Designing a nanobody against a bacterial toxin PIN domain

Target, the toxin PIN domain: MKYLLDTNICIYFLNQNEKIVNKINKTSAADLAVSIISLAELQFGAFNSQKIKNNSKKITAFQEALEIITLTPAITEKYASIKAELHKTGQPVDDFDLLIGATAIVYDLILVTNNQQHFARMKEVQLENWLE

Starting nanobody, numbered sequentially along its chain: EVQLVESGGGLVQPGGSLRLSCAASGFTVLATTMAWFRQAPGKEREFVAESLPLGATNYGASVVGRFTMSRDDSKNTVYLQMNSLRAEDTAVYYCAAEDFVWNEDDYTYWGQGTLVTVSS

A model of the two together, with the target as the first chain:
């Protein structure tokens, strides 16, 4: 595993974004992972849609094709450490972003995102933007 | 411009095999739900098989175990391998693709169809 795809990157892939589809097509599936947090967000999107069964099938296809990284005590400890530091400096970050970033840090993965400002306060996270 | 171009239809004997191809342009098969449908004379169009983004497949009950849908991402092409063919498989076979907007499930794009005839 080398890359952790954030939720929005997965959605760009499903919506035929040329740059994202091309990058994923050229990358081994063994090198791609998705956080359980991003899976939850994709599943929410499917259940909040007009076409629940069809969109859920697409999410199941993601689960079967890519590594899903679950939460571990190591990830929760990293999340809590970063959250506490940010709280002391008055710089809150969304908990889902913190958990995704902590997953990338613990697994030594490059977080693929188009929302680098969401993760900029997490100094340990390695970032790439496949839309640029 | 989205285009779907089917090929590989023809006449085949019962118990025989045939492979259909659908070459796609204007979008990427890897990220798209692709499907095969068929329509026999005087019948409604019937779902045959689908390939979800990243390649998981589902089949209609009448063809499961005999037909296999696959794809070649380097050629942007999907295939339908049809084995153990029967007379009731005689139909025009259509390649279809879903709309690319998230939360849409209608098959918006269709090929012209290719005729498969199974007879002695």
């Amino acid at each position: 595993m080398k890359y952790l795809l954030d939720t929005n990157i997965c959605i760009y892939f499903l919506n035929q974004n040329e740059k994202i589809v091309n990058k994923i097509n050229k990358t081994s599936a063994a090198d791609l992972a998705v956080s359980i947090i991003s899976l939850a967000e994709l599943q929410f999107g499917a259940f909040n849609s007009q076409k629940i069964k069809n969109n859920s099938k697409k999410i199941t296809a993601f689960q079967e094709a890519l590594e899903i990284i679950t939460l571990t005590p190591a990830i929760t400890e990293k999340y809590a450490s970063i959250k506490a530091e940010l709280h002391k400096t008055g710089q809150p970050v969304d908990d889902f972003d913190l958990l995704i970033g902590a997953t990338a840090i613990v697994y030594d993965l490059i977080l693929v995102t188009n929302n680098q400002q969401h993760f900029a306060r997490m100094k340990e996270v390695q970032l790439e933007n496949w839309l640029e | 411009e989205v285009q779907l171009v089917e090929s590989g239809g023809g006449l085949v004997q019962p118990g025989g095999s045939l492979r259909l191809s659908c070459a796609a342009s204007g979008f990427t098969v890897l990220a798209t739900t692709m499907a095969w449908f068929r329509q026999a004379p005087g019948k409604e169009r019937e779902f045959v098989a689908e390939s979800l983004p990243l390649g998981a497949t589902n089949y209609g009950a009448s063809v499961v175990g005999r037909f296999t849908m696959s794809r070649d991402d380097s050629k942007n092409t999907v295939y339908l391998q049809m084995n153990s063919l029967r007379a009731e498989d005689t139909a025009v076979y259509y390649c279809a693709a879903e709309d690319f907007v998230w939360n849409e499930d209608d098959y918006t794009y269709w090929g012209q169809g290719t005729l498969v005839t199974v007879s002695s």

All structures and binding outcomes here are computed predictions, with no affinity measurements behind them.

1. The first candidate combines Thr32→His in the nanobody's CDR1 with Asp105→Ala in CDR3. The starting design cannot be placed reliably on the target, so neither old residue has known partners. The pair is predicted to be deleterious. Its placement is also uncertain, leaving no contacts to explain why.

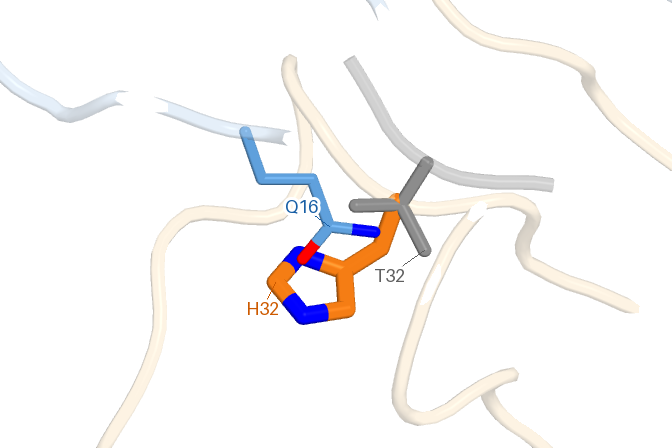
Thr32→His and target Gln16, with the old side chain in gray, the new one in orange and the target's residues in blue. Only one of the repeated predictions is pictured each time, with dashes for its possible hydrogen bonds; the text counts only contacts that most of the models share.

2. Pro53→Lys in CDR2 comes with Phe100→Ser and Asp106→Gly in CDR3, again at positions without established contacts. This set is also predicted to be deleterious. No dependable pose emerges, and the three effects cannot be separated.

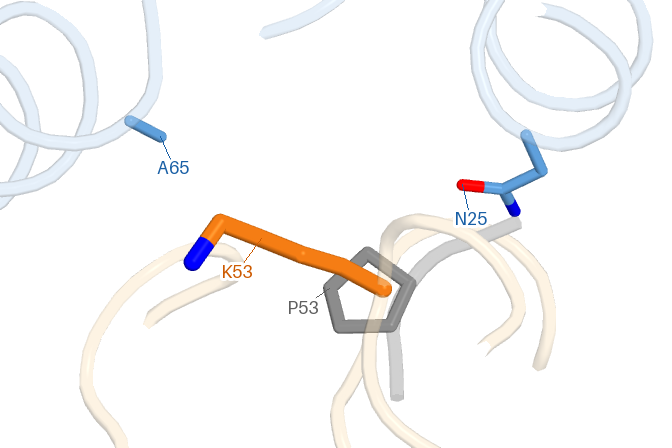
Pro53→Lys and target Asn25 and Ala65, with the old binder overlaid on the new pose.

3. Thr32→Tyr, alone, replaces the small CDR1 threonine, whose partners are unknown, with an aromatic ring. The prediction is deleterious, and the binding mode stays unresolved. The starting design remains the running best.

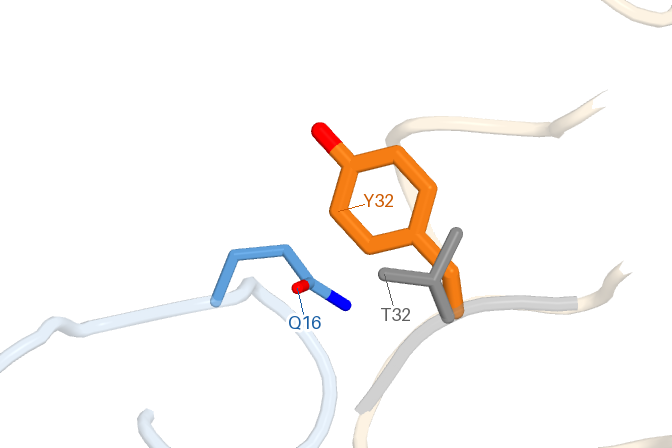
Thr32→Tyr and target Gln16.

4. Thr28→Ser in CDR1 joins Phe100→Gly and Glu104→Tyr in CDR3, none of which has an assignable contact beforehand. Together they are predicted to be beneficial and become the running best. A credible pose appears: Ser28 rests on target Val21, Gly100 grazes target Leu14, Asn15, Gln16 and Lys58, and Tyr104 brushes target Lys51 and Lys58. Removing the phenylalanine ring may let CDR3 approach more closely, though no single swap can be credited.

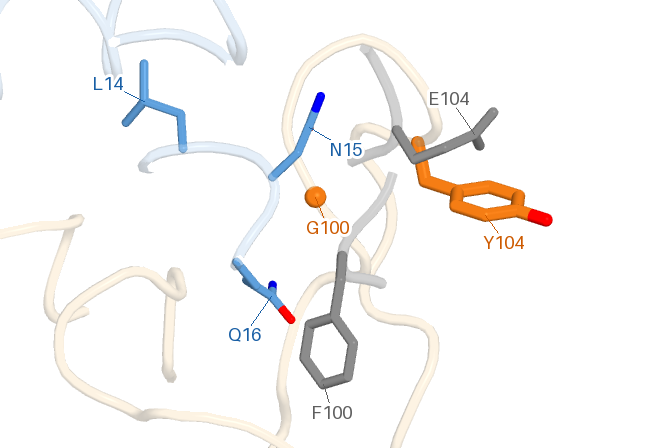
Phe100→Gly and Glu104→Tyr with target Leu14, Asn15 and Gln16.

5. Ala56→Lys changes a CDR2 residue that just reaches target Ala61, and Asp99→Leu a CDR3 residue that skims target Gln16. This candidate is predicted to be strongly beneficial, and both swaps are kept. Lys56 lies against target Ala61 and forms a salt bridge with target Glu64, while Leu99 still only skims target Gln16. Lysine's long stem and charged tip plausibly suit that helix, but the swaps are not tested apart, and other contacts shift too.

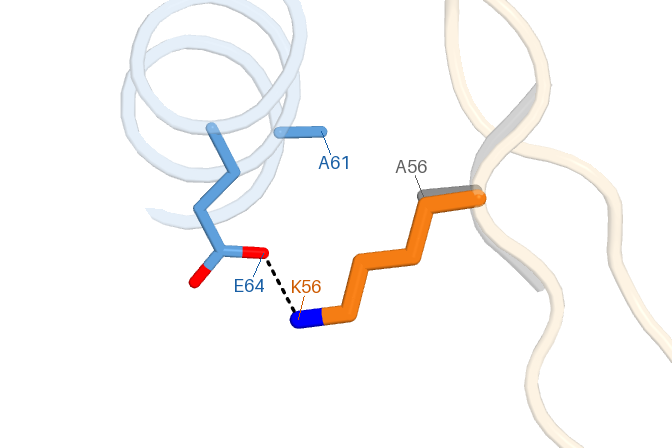
Ala56→Lys with target Ala61 and Glu64.

6. The next swaps are Phe27→Val in CDR1 and Leu99→Pro and Gly100→Ile in CDR3. Phe27 and Leu99 lightly touch target Gln16, and the Gly100 backbone hydrogen-bonds to target Lys58. The combination is predicted to be strongly deleterious, and the pose becomes unreliable. A rigid proline beside a branched isoleucine may distort CDR3, although the CDR1 change could also contribute.

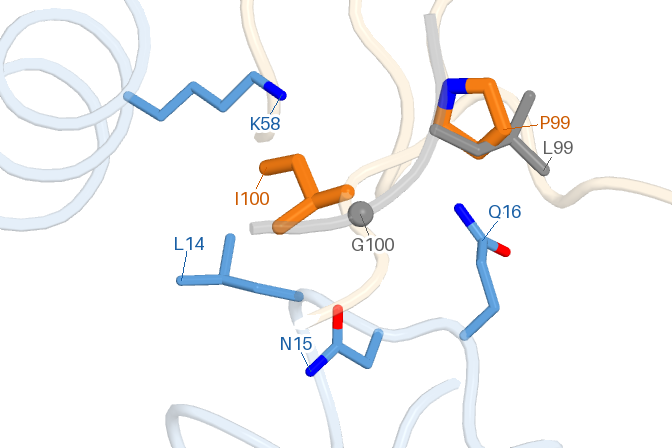
Gly100→Ile and Leu99→Pro, overlaid on the earlier pose, with target Leu14, Asn15, Gln16 and Lys58.

7. Pro53→Gln alters a CDR2 residue that sits against target Leu14. On its own, it is predicted to be strongly deleterious, leaving no trustworthy pose. Proline probably supplies both a compact nonpolar contact and a constraint on the loop's shape, and flexible, polar glutamine offers neither.

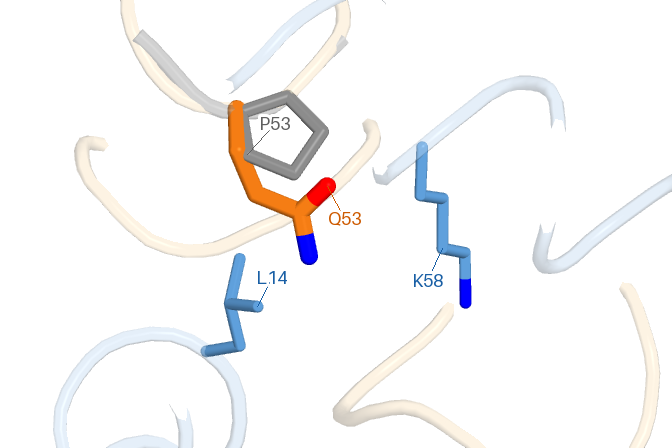
Pro53→Gln with target Leu14 and Lys58.

8. Val101→Ile adds one carbon to a CDR3 residue that packs against target Leu14 and hydrogen-bonds through its backbone to target Asn15. The swap is predicted to be beneficial and enters the running best. Ile101 keeps both contacts and also reaches target Lys58, against which the nanobody's Tyr104 now packs. Binder Glu98 gains a hydrogen bond to target Asn54, though Asp106 loses packing against target Lys51. The larger side chain likely fills the space better while preserving valine's branched, nonpolar character.

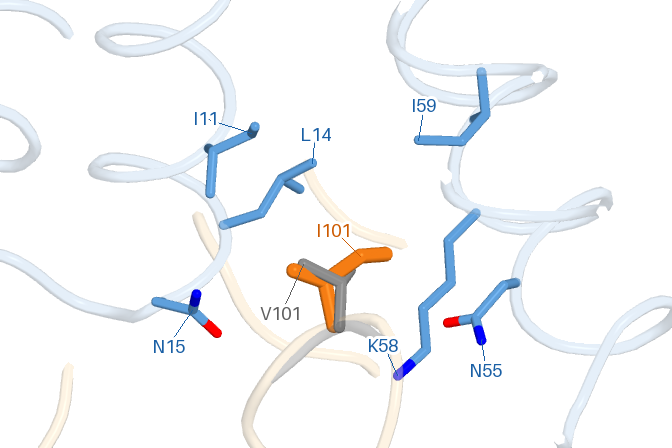
Val101→Ile with target Ile11, Leu14, Asn15, Asn55, Lys58 and Ile59.

9. Thr33→Val in CDR1 is paired with Leu52→Asp in CDR2. Thr33 grazes target Lys58, while Leu52 lies across target Lys57 and Ala61. A strongly deleterious effect is predicted. Asp52 forms a salt bridge with target Lys57 but gives up leucine's packing, Val33 has no stable partner, and CDR1 contacts rearrange. An exposed charge pair may be poor compensation for nonpolar contact, especially as binder Glu50 already pairs with that lysine in the running best.

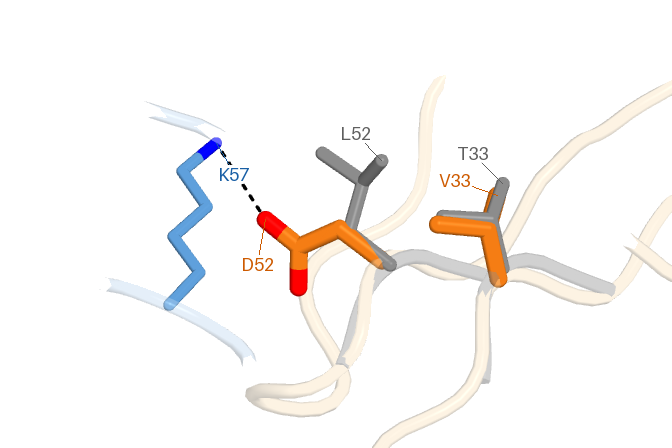
Leu52→Asp and Thr33→Val with target Lys57, the old binder overlaid on the new pose.

10. Asp106→Glu lengthens a CDR3 side chain that forms a salt bridge with target Lys51. The change is predicted to be neutral, so Asp106 stays. Glutamate makes the same bridge, suggesting that the flexible lysine accommodates either length.

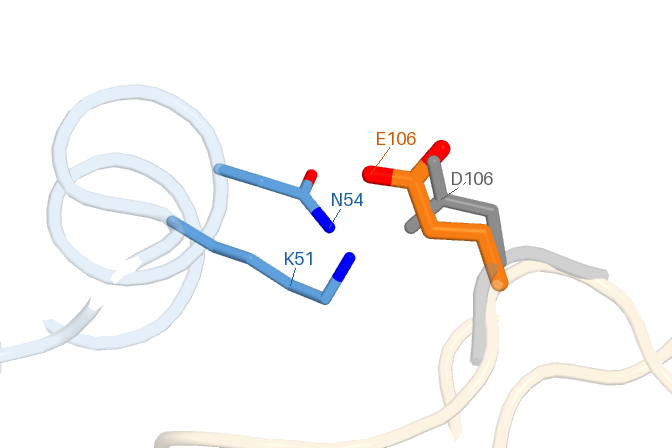
Asp106→Glu with target Lys51 and Asn54.

11. This candidate carries Pro53→Ile, Gly100→Tyr and Tyr104→Thr. Pro53 contacts target Leu14, and Gly100 makes its backbone bond to target Lys58. Tyr104 packs against target Lys51, Asn55 and Lys58 and hydrogen-bonds to target Lys51, Asn54 and Lys58. The trio is predicted to be strongly deleterious. Ile53 shifts to target Ala61 and Phe62, and Tyr100 keeps the backbone bond while adding contact with target Asn15 and Gln16. Thr104, however, makes only glancing contacts, and binder Asp106 loses its salt bridge. Losing the Tyr104 network is a likely cause, though it is not isolated.

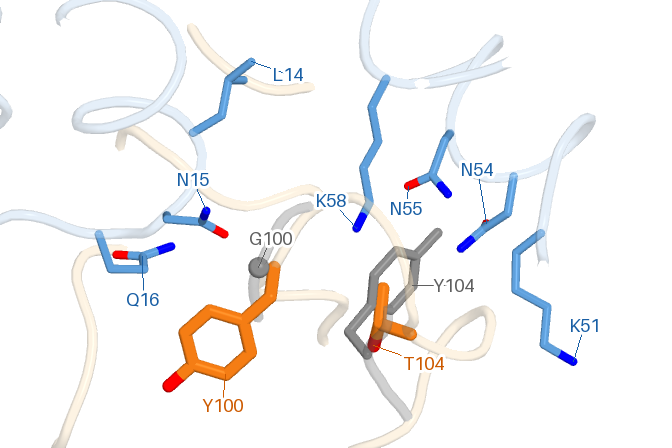
Tyr104→Thr and Gly100→Tyr with target Leu14, Asn15, Gln16, Lys51, Asn54, Asn55 and Lys58.

12. Phe27→Met, Ala31→Leu and Thr32→Arg all fall in CDR1. Phe27 brushes target Gln16, which hydrogen-bonds with Thr32 and the Ala31 backbone; Ala31 also nestles against target Phe13. The prediction is strongly deleterious, with no reliable placement. Larger side chains at 31 and 32 may crowd a loop that needs to lie close to the target.

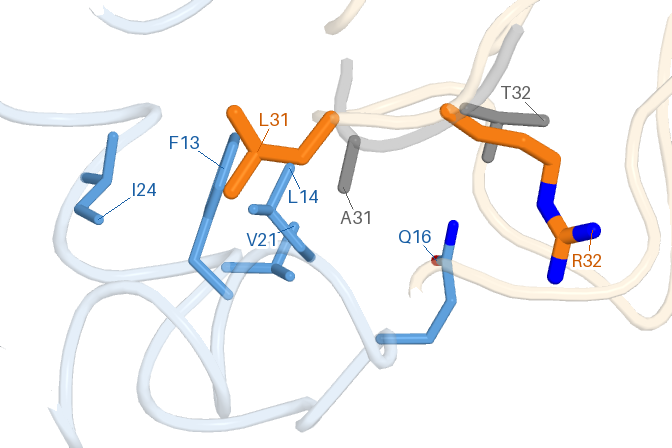
Ala31→Leu and Thr32→Arg, overlaid on the earlier pose, with target Phe13, Leu14, Gln16, Val21 and Ile24.

13. Ile101→Thr puts a hydroxyl group where the nanobody packs against target Leu14 and Lys58 and bonds to target Asn15. This swap is predicted to be strongly deleterious. Thr101 only grazes target Asn15, and binder Glu98 and Gly100 lose their bonds to target Lys58. Since similarly sized valine does pack here, threonine's polarity is the likely problem.

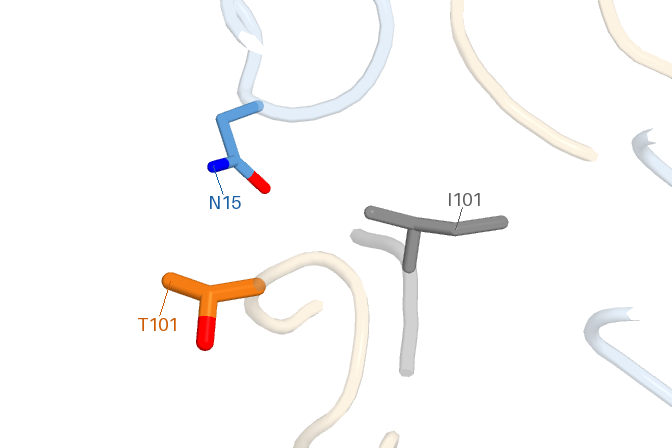
Ile101→Thr and target Asn15, with the old binder overlaid on the new pose.

14. Ile101→Gly and Trp102→Arg change adjacent CDR3 residues. Beside the Ile101 contacts just described, Trp102 sits among target Ile11, Leu42, Gly45, Ala46, Asn55 and Ile59, with a backbone hydrogen bond to that asparagine. The pair is predicted to be strongly deleterious. Neither replacement holds a lasting contact, and binder Gly100 and Tyr104 lose hydrogen bonds. Glycine has no side chain to pack, and charged arginine probably suits this largely nonpolar pocket poorly.

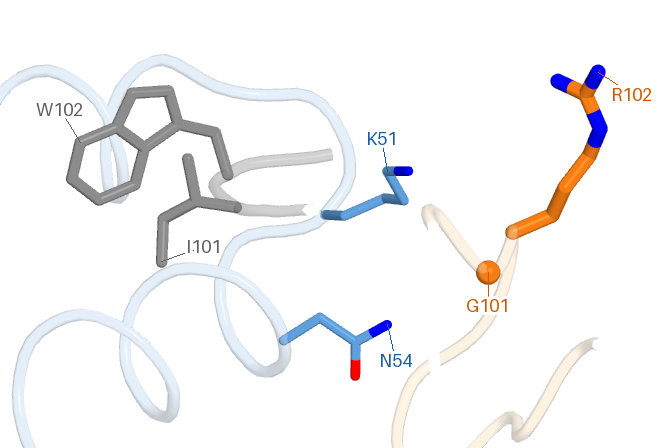
Trp102→Arg and Ile101→Gly with target Lys51 and Asn54, the old binder overlaid on the new pose.

15. Thr33→Tyr, Asn58→Asp and Asn103→Tyr span all three binder loops. The old residues make only faint contacts, with target Lys58, Lys57, and Ser49 and Gln50, respectively. Together the swaps are predicted to be strongly deleterious, and the pose is no longer dependable. Those faint contacts do not explain the result, though two added rings could cause crowding.

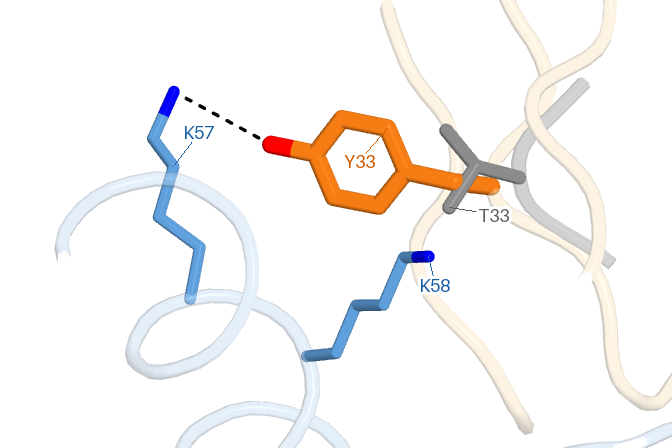
Thr33→Tyr with target Lys57 and Lys58.

16. Trp102→Ile exchanges the pocket-filling CDR3 ring for a smaller nonpolar side chain. The predicted effect is strongly deleterious. Ile102 packs only against target Gly45, and binder Lys56, Glu98 and Tyr104 each lose a contact. Hydrophobicity alone seems insufficient: the pocket appears to need tryptophan's size and flat shape.

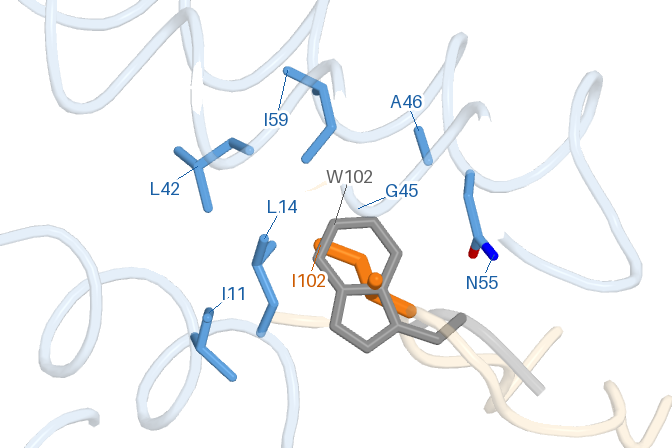
Trp102→Ile with target Ile11, Leu14, Leu42, Gly45, Ala46, Asn55 and Ile59.

The best design overall is candidate 8, carrying Thr28→Ser, Ala56→Lys, Asp99→Leu, Phe100→Gly, Val101→Ile and Glu104→Tyr. It has a confidently modelled interface and is predicted to bind far better than the start.

Final sequence: EVQLVESGGGLVQPGGSLRLSCAASGFSVLATTMAWFRQAPGKEREFVAESLPLGKTNYGASVVGRFTMSRDDSKNTVYLQMNSLRAEDTAVYYCAAELGIWNYDDYTYWGQGTLVTVSS

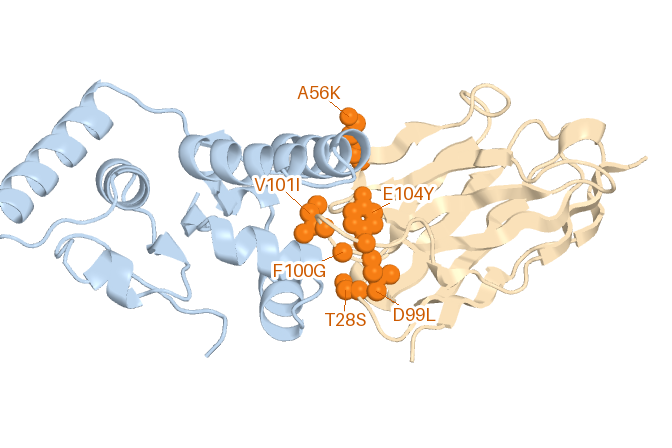
The final complex, with the target in pale blue, the binder in pale orange and side chains that differ from the start as orange spheres.

For this target, the predictions favor a nonpolar CDR3 anchor: Trp102 in the pocket between target helices, and Ile101 against target Leu14 and Lys58. The single swaps at these positions give the firmest evidence, along with the one supporting Pro53 in CDR2. Combined swaps suggest keeping glycine at binder position 100, tyrosine at 104, leucine at 52, and small residues at 31 and 32 beside target Gln16. Binder Leu30 and Leu54, both untested, add packing against target Phe13.

Around this core, the modelled interface pairs opposite charges: binder Lys56 with target Glu64, and binder Glu50, Glu98 and either acid at 106 with target Lys57, Lys58 and Lys51, respectively. The predictions disfavor shrinking the anchor or making it polar and, less certainly, trading nonpolar packing for a salt bridge or adding bulk where CDR1 lies close to the target.